Q: The target is the molybdopterin synthase catalytic subunit from Chloroflexota.

Target sequence: MVEPFVITTEPLDPAPLVAAVQTPNDGAVVTFSGVVRNHFGGRPTAFLVYEAYTEMAVPVLRQIADEARVRWPIGRVCVHHRVGRLEIGETAVLVVVAAPHRDAAFAAAAYIMDRIKEIAPIWKQEHWADGEAEWRE

Starting binder: SIADRARVHYLKMAGDTLKVMYELDGTYVAVRYEAPPEERARLRELAERSRAGTISQEELRAVLREVLQ

This is the structural model for those sequences.
Amino acid sequence: MVEPFVITTEPLDPAPLVAAVQTPNDGAVVTFSGVVRNHFGGRPTAFLVYEAYTEMAVPVLRQIADEARVRWPIGRVCVHHRVGRLEIGETAVLVVVAAPHRDAAFAAAAYIMDRIKEIAPIWKQEHWADGEAEWRE
Amino acid sequence: SIADRARVHYLKMAGDTLKVMYELDGTYVAVRYEAPPEERARLRELAERSRAGTISQEELRAVLREVLQ
């Protein structure tokens, strides 16, 4: 059984999450992947390090999904966030939303990602190509 | 007051904005506070101590109280 809200050091795989949210009632599944880019603000990135206050992050992710369910007619939601060192091109976060129709699924996925950035106890350390590092967000 | 009844979980600086995350009655809430220039260094230090786990609940509540006034 796939846990819907997870903080993990392991690489993220969207396929199990997509399967876990699908029901015959749902005609849409939206998957958002937050992927490590090779730059931020014009400055080249070498890699990212994510940290999380894991025991708190899971209930916060659940609350955010519940907020989305109040706002939109959506089905199941999965959110998995990776922590530790991530290389360019690796997936840091997956947000997967099933819904009867696509409009609600897209809106809810965007809302969930925005709320994660707003209230989740997840920190990102930027390691720049020049060797400098700084915590962000 | 909210600050006396809440459990404050962490502080986070994003640019010049301080975010204070607290829990009240099982609900997680974040409040944003645009830090005046003269407060930024102090609030960044407190946010770093929050991330590092070297800040007390009493200090966290004091920050929430300050932000909510």
């Amino acid at each position: 059984m796939v846990e819907p809200f997870v903080i993990t050091t392991e690489p993220l795989d969207p396929a199990p999450l997509v399967a876990a949210v699908q029901t015959p009632n749902d005609g849409a599944v939206v998957t958002f992947s937050g992927v490590v880019r090779n730059h931020f603000g014009g400055r080249p990135t070498a890699f990212l390090v994510y940290e999380a206050y894991t025991e708190m992050a899971v209930p916060v992710l659940r609350q955010i999904a519940d907020e989305a369910r109040v706002r939109w007619p959506i089905g199941r939601v999965c959110v998995h966030h990776r922590v530790g060192r991530l290389e360019i091109g690796e997936t840091a976060v997956l947000v997967v939303v099933a819904a009867p129709h696509r409009d609600a699924a897209f809106a809810a996925a965007a809302y969930i990602m925005d709320r994660i950035k707003e209230i989740a106890p997840i920190w990102k350390q930027e390691h720049w190509a020049d060797g400098e590092a700084e915590w962000r967000e | 007051s909210i600050a006396d009844r809440a459990r404050v979980h962490y502080l986070k600086m994003a640019g010049d904005t301080l975010k204070v995350m607290y829990e009240l009655d099982g609900t997680y809430v974040a409040v944003r506070y645009e830090a005046p220039p003269e407060e930024r260094a102090r609030l960044r230090e407190l946010a770093e101590r929050s991330r590092a786990g070297t800040i007390s609940q009493e200090e966290l509540r004091a920050v929430l109280r300050e932000v909510l006034q």

A: All structures and effects on binding here are computed predictions, untested by experiment.

Q: Round 1 is Y10I+A30L. The binder's Tyr10, on strand 1, hydrogen-bonds to the target backbone at Ile119 and Ala120 and rests against Ala120, Pro121 and Trp123. Its Ala30, on strand 3, touches target Ile119. What happens?

A: The pair scores level with the start, which remains the parent sequence. Ile10 meets target Tyr53 instead, and Leu30 stays on Ile119. Binder Lys12 and Lys19 lose bonds to the target backbone, perhaps offset by gains such as a salt bridge from binder Arg7 to target Glu55.

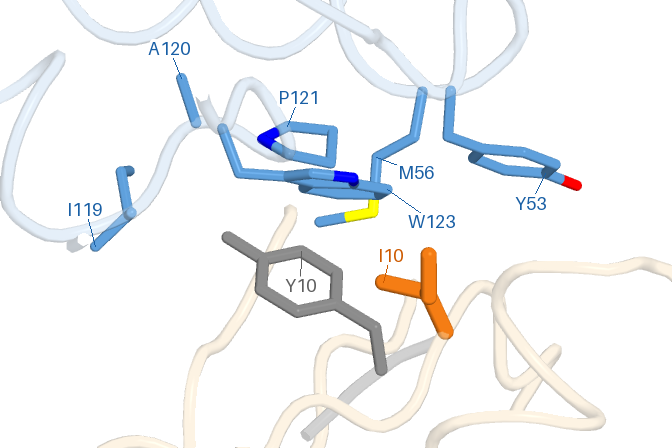
Y10I is shown with target Tyr53, Ile119, Pro121 and Trp123, the old side chain in gray, the new in orange and target residues in blue. Only one of the repeated predictions is pictured each time, with dashes for its possible hydrogen bonds; the discussion ignores those that don't recur across predictions.

Q: What about K12H in round 2? Binder Lys12, on strand 1, bonds to the target backbone at Ile122 and Glu137 and lies against Trp123 and Glu137.

A: It is predicted to be harmless but no help, and is not kept. His12 contacts and hydrogen-bonds to target Trp123 and bonds to the Arg136 backbone, apparently an even trade.

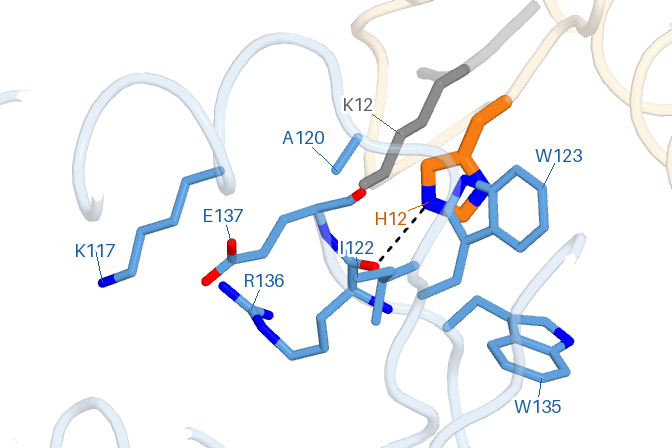
K12H is shown with target Ile122, Trp123, Arg136 and Glu137.

Q: Round 3 is Y10W+R51Y. Besides the tyrosine by target Pro121, it replaces binder Arg51 on helix 1, which forms a salt bridge with target Glu51 and leans on Trp123 and Trp135. How does it compare?

A: It scores about the same, so the parent sequence stands. Trp10 lies against target Ile119 and Pro121 without tyrosine's hydrogen bonds. Tyr51 hydrogen-bonds to target Glu51 and keeps both tryptophan contacts, plausibly standing in for arginine.

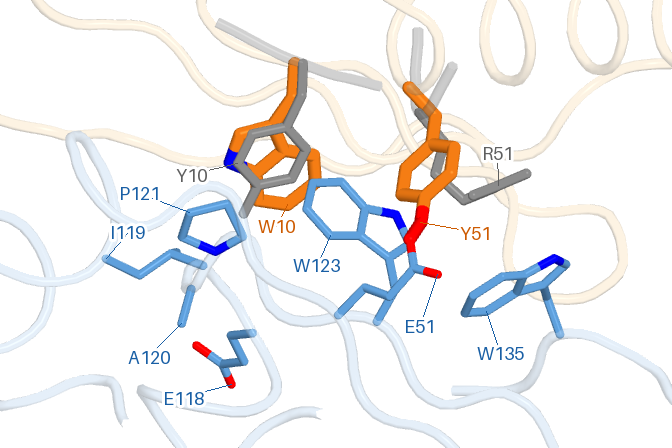
Y10W+R51Y appears among target Glu51, Ile119, Pro121, Trp123 and Trp135.

Q: Round 4, R51E, reverses the charge facing target Glu51. Does that matter?

A: Predicted binding is essentially unchanged, and the edit is dropped. The new glutamate sits near a like charge and leaves the target tryptophans, while binder Tyr10 and Lys12 lose some backbone bonds. A new salt bridge from binder Arg32 to target Glu137 may compensate.

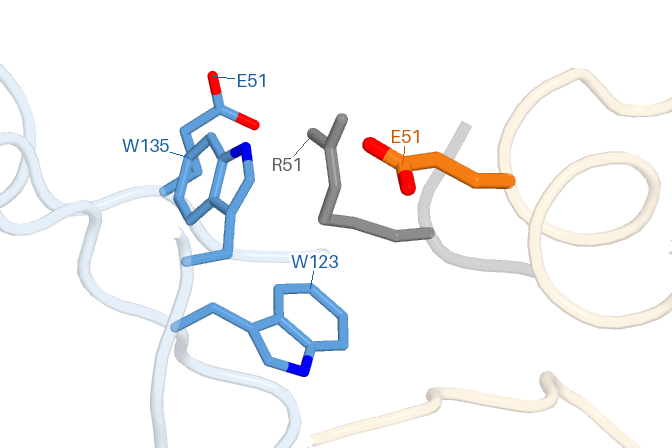
R51E is shown with target Glu51, Trp123 and Trp135.

Q: In round 5, K19E replaces a strand 2 lysine that hydrogen-bonds to the backbone of target Lys117. What follows?

A: The variant is predicted to bind worse and is set aside. Its placement on the target is too uncertain to describe. A likely cause is that lysine can donate a hydrogen bond to a backbone carbonyl, whereas glutamate cannot.

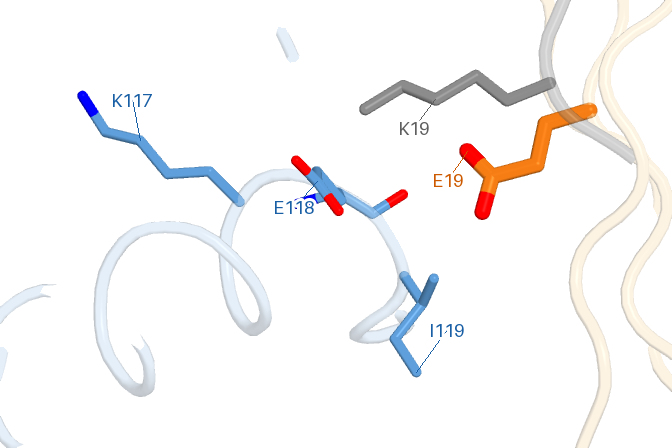
K19E is shown with target Lys117, Glu118 and Ile119.

Q: And round 6, H9K, where the strand 1 histidine rests on target Met56?

A: It scores level with the parent sequence and is not retained. Lys9 also rests on Met56, so its hydrocarbon stretch seems to substitute for the ring.

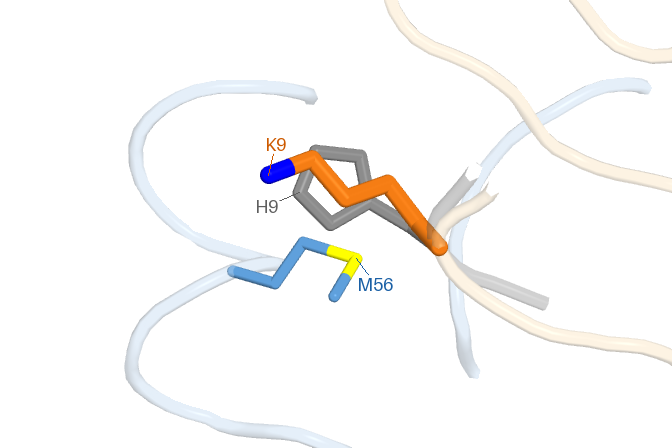
H9K appears beside target Met56.

Q: Round 7 is M21Q+T27F. Binder Met21, on strand 2, only grazes target Ile119, as Thr27, on strand 3, does target Gln63. Any effect?

A: The pair is predicted to be neutral, and neither edit is kept. Gln21 bonds to the target's Ile119 backbone, while Phe27 still hardly reaches Gln63. The new bond may only repay the cost of taking glutamine out of water.

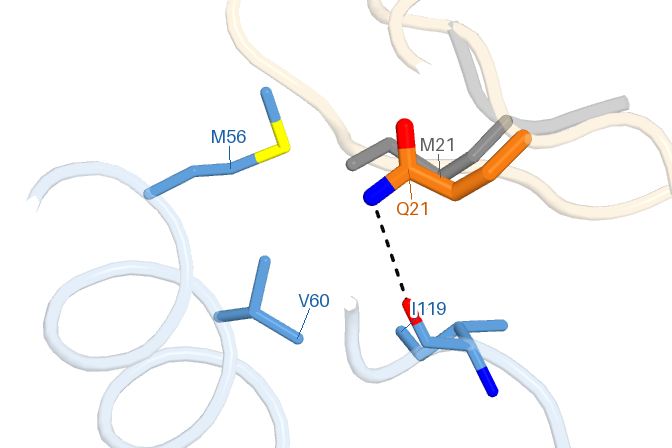
M21Q is shown with target Met56, Val60 and Ile119.

Q: Round 8 tries R51Y alone, replacing the arginine paired with target Glu51. How does it fare?

A: It scores about the same, and arginine stays. Tyr51 hydrogen-bonds to target Glu51 and touches both it and Trp123, suggesting that the salt bridge is replaceable.

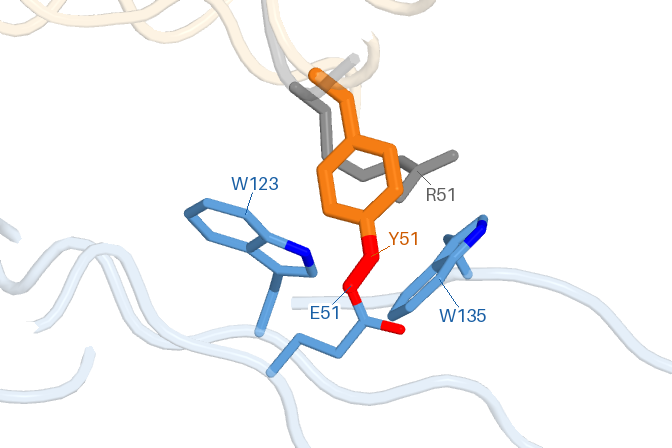
R51Y is shown with target Glu51, Trp123 and Trp135.

Q: Round 9 tries Y10W alone, replacing the tyrosine bonded to the backbone of target Ile119 and Ala120. What is the outcome?

A: It is predicted to bind better and becomes the parent sequence. Trp10 spreads across target Glu118, Ile119, Ala120, Pro121 and Trp123, and this broader packing probably outweighs the lost hydrogen bonds. Its footprint is smaller alongside R51Y, which may explain round 3.

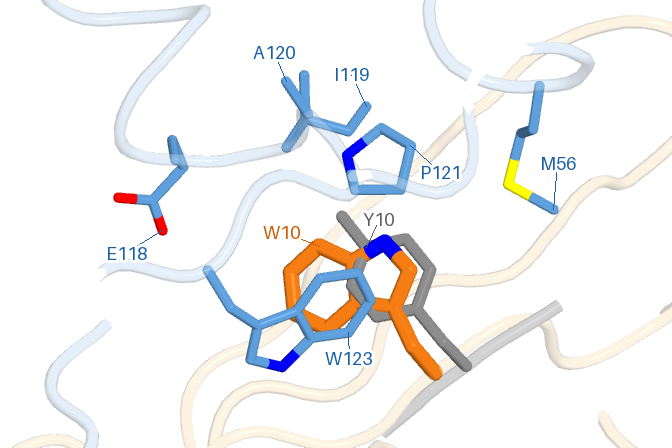
Y10W appears among target Glu118, Ile119, Ala120, Pro121 and Trp123.

Q: Round 10 is R32M+R51N. Binder Arg32, on strand 3, now forms a salt bridge with target Glu118, and Arg51 still pairs with target Glu51. What happens?

A: The variant scores below the parent sequence and is discarded. No reliable bound arrangement emerges. Removing both positive charges near target glutamates may be the cause, but neither edit can be singled out.

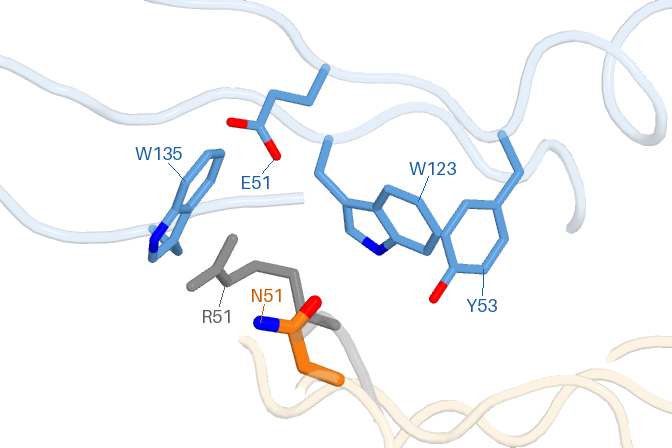
R51N is shown with target Glu51, Tyr53, Trp123 and Trp135.

Q: What of K19M+S50A in round 11? Binder Lys19 bonds to the target's Lys117 backbone, and Ser50, on helix 1, uses its own backbone to bond to target Tyr53.

A: Together they are predicted to be very harmful, so both are dropped. The binder's position is uncertain. Methionine, like glutamate, cannot supply lysine's hydrogen bond, which makes K19M the likelier cause, though S50A may contribute.

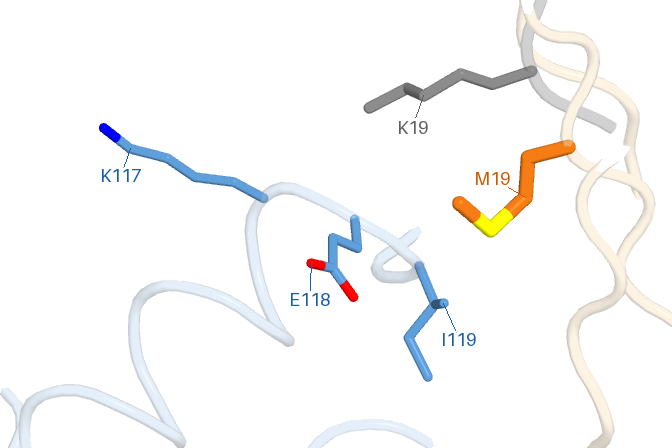
K19M is shown with target Lys117, Glu118 and Ile119.

Q: Round 12 is M21L+R51L. Binder Met21 now sits against target Ile119, and Arg51 against target Glu51, Trp123 and Trp135. How does this compare?

A: It is predicted to bind worse, leaving the parent sequence unchanged. The binder shifts, Leu21 merely brushes target Met56 and Ile119, and Leu51 finds no lasting partner. Binder Trp10 also loses target Ile119, so looser packing could be responsible, through either edit or both.

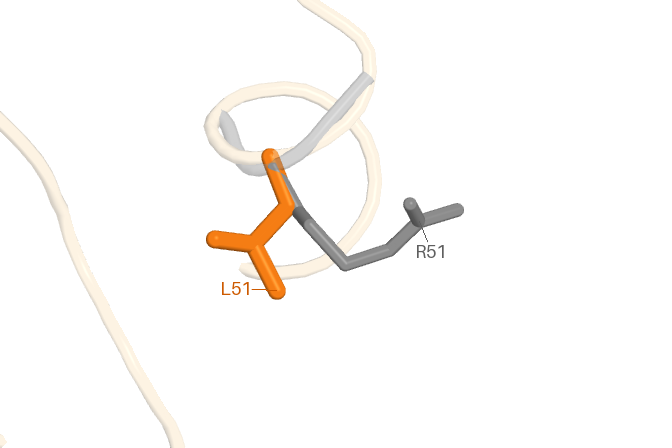
R51L is shown with the old binder overlaid on the new pose and no target residue near enough to draw.

Q: Round 13, W10V+M21F, changes the tryptophan covering target Glu118 through Pro121 and Trp123, and the methionine on target Ile119. What results?

A: The pair scores far above the parent sequence and replaces it. The binder repositions, with Phe21 covering target Met56, Ile119, Ala120, Pro121 and Trp123, and Val10 meeting target Tyr53 and Trp123. Binder Arg7 gains a salt bridge to target Glu55 and His9 reaches target Tyr53 and Glu55, while the bonds to target Ile122 and Glu118 from binder Lys12 and Arg32 disappear. Valine may make room for phenylalanine on this nonpolar patch, but this round cannot divide the credit.

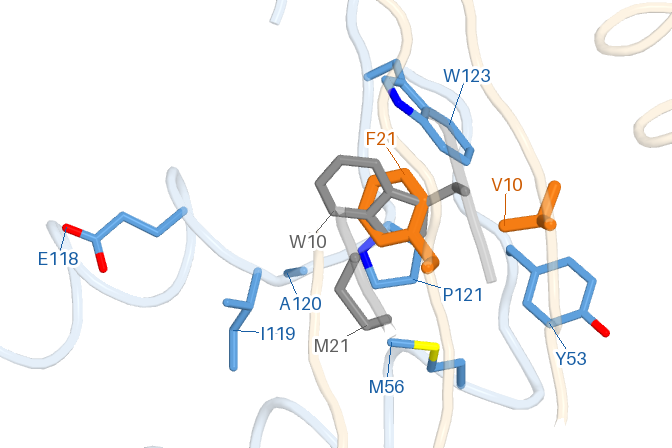
W10V+M21F appears among target Tyr53, Met56, Ile119, Pro121 and Trp123.

Q: Round 14 is G15F, at a loop glycine just within reach of target Trp135. Does anything change?

A: Predicted binding holds steady, and glycine stays. Phe15 touches target Glu134, a charged partner that probably offers the ring little.

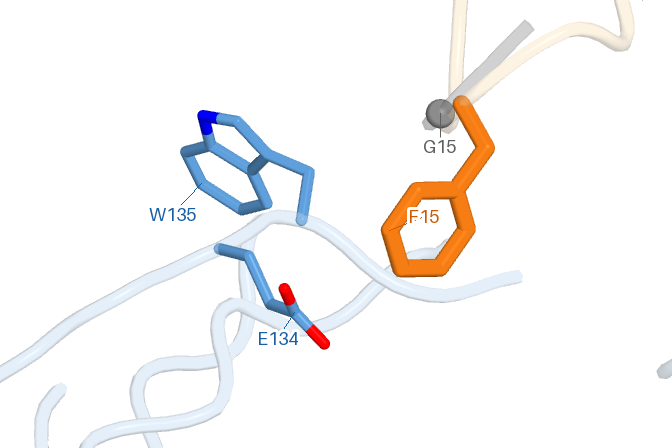
G15F is shown with target Glu134 and Trp135.

Q: Round 15 repeats K12H, with the lysine now lying against target Trp123 and Trp135. What happens here?

A: The edit is predicted to be helpful and joins the parent sequence. His12 touches the same tryptophans, where a flat ring may fit better than a flexible chain. Unlike in round 2, lysine has no backbone bonds to give up, which could explain the difference.

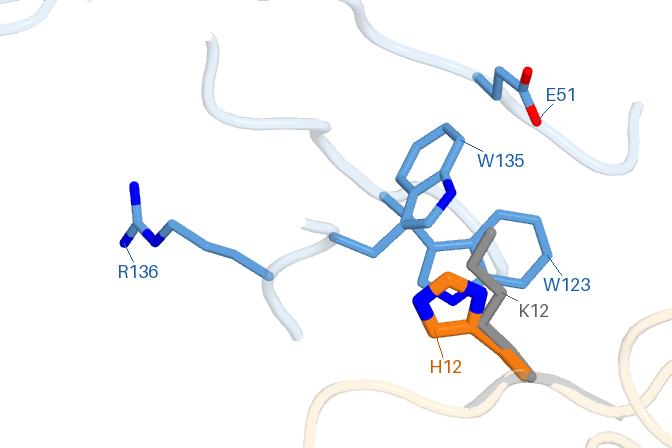
K12H is shown with target Glu51, Trp123, Trp135 and Arg136.

Q: And R32N in round 16, with the arginine now salt-bridged to target Glu137?

A: It scores about the same and is not adopted. Asn32 makes no persistent contact, so that bridge seems to contribute little.

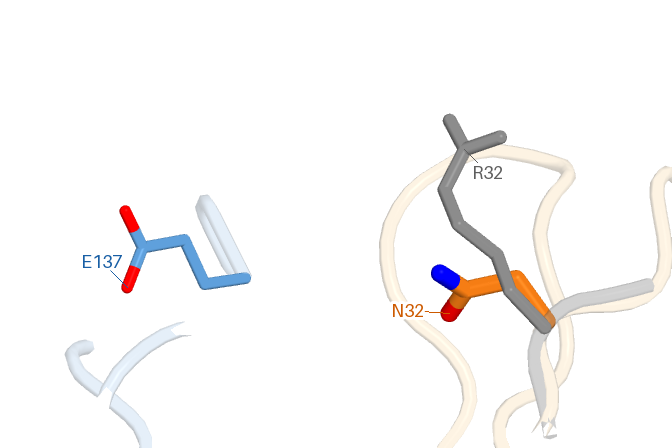
R32N appears with target Glu137.

Q: Round 17, F21L, replaces the ring on target Met56, Ile119, Ala120, Pro121 and Trp123. How does leucine do?

A: It is predicted to bind far worse, so phenylalanine stays. Leu21 loses target Ala120 but reaches the rest. The smaller, branched side chain presumably fills the space less completely, even while touching similar neighbors.

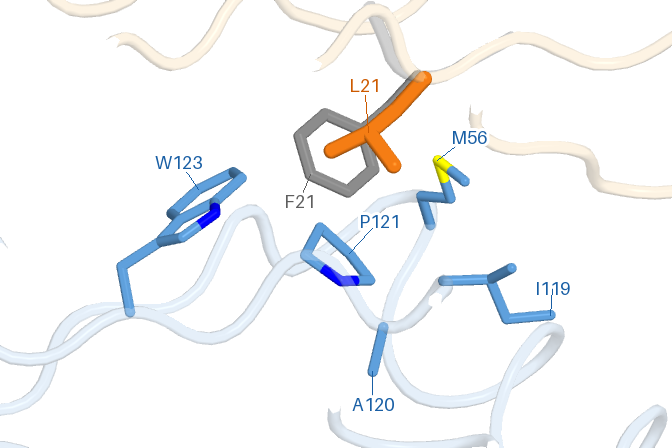
F21L appears among target Met56, Ile119, Ala120, Pro121 and Trp123.

Q: Round 18 is A30K, at the alanine touching target Ile119. What is the effect?

A: It is predicted to be harmful and is dropped. Lys30 lies along target Glu118 and Ile119 and bonds to the Lys117 and Glu118 backbone. Binder Lys19 loses those same bonds, suggesting that the lysines compete, and binder Ala14 loses target Arg136.

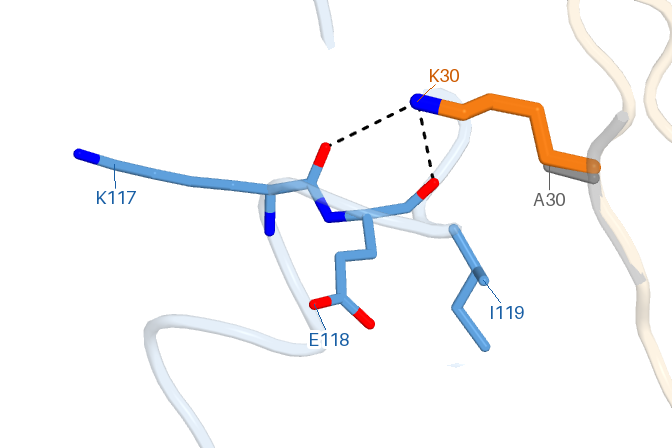
A30K is shown with target Lys117, Glu118 and Ile119.

Q: Round 19 is Y28I. This strand 3 tyrosine covers target Met56, Pro59, Val60 and Gln63, and its backbone bonds to Gln63. How does the edit fare?

A: It scores below the parent sequence, so tyrosine stays. Ile28 keeps the backbone bond and the other contacts but no longer packs against Gln63, probably because it is too short.

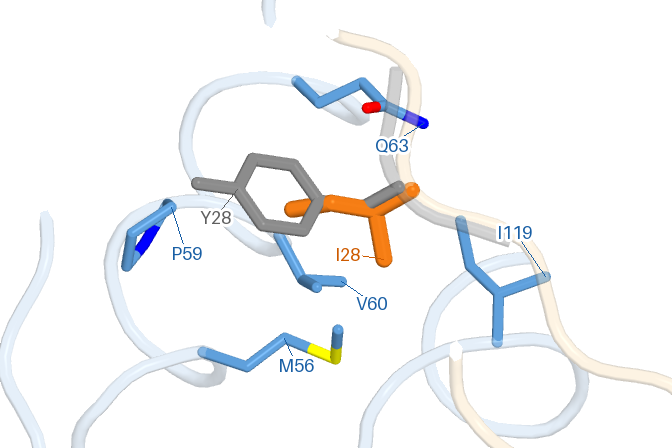
Y28I is shown with target Met56, Pro59, Val60 and Gln63.

Q: Which design is best overall?

A: The round 15 design, which differs from the start by Y10V+K12H+M21F and is predicted to bind far better, with a confidently modeled interface.

Its sequence: SIADRARVHVLHMAGDTLKVFYELDGTYVAVRYEAPPEERARLRELAERSRAGTISQEELRAVLREVLQ

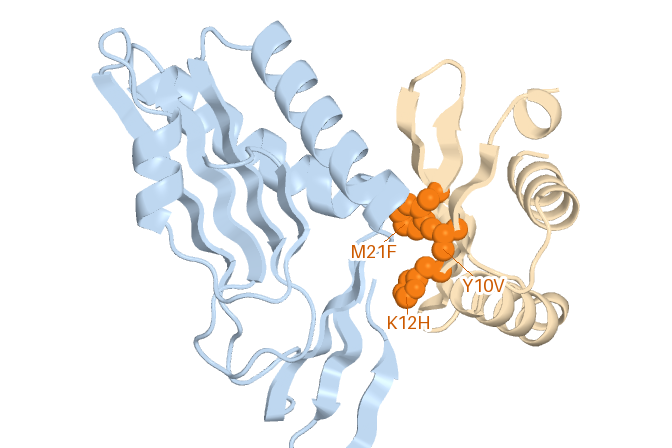
The final complex shows the target in pale blue and the binder in pale orange, with side chains that differ from the start as orange spheres.

Q: What does this target want from a binder?

A: The predictions favor an aromatic ring on the target patch formed by Met56, Ile119, Ala120, Pro121 and Trp123, best supplied here by binder Phe21 with a small Val10 beside it. In that arrangement they also favor binder His12 against target Trp123 and Trp135. A long aromatic side chain, Tyr28, suits the target helix from Met56 to Gln63, and a hydrogen-bond donor, Lys19, suits the target backbone at Lys117 and Glu118.

On the binder, they disfavor leucine at 21, isoleucine at 28, glutamate at 19 and a competing lysine at 30. Positions 9, 15, 32 and 51 tolerate the single edits tried, although replacing both arginines together is predicted to weaken binding.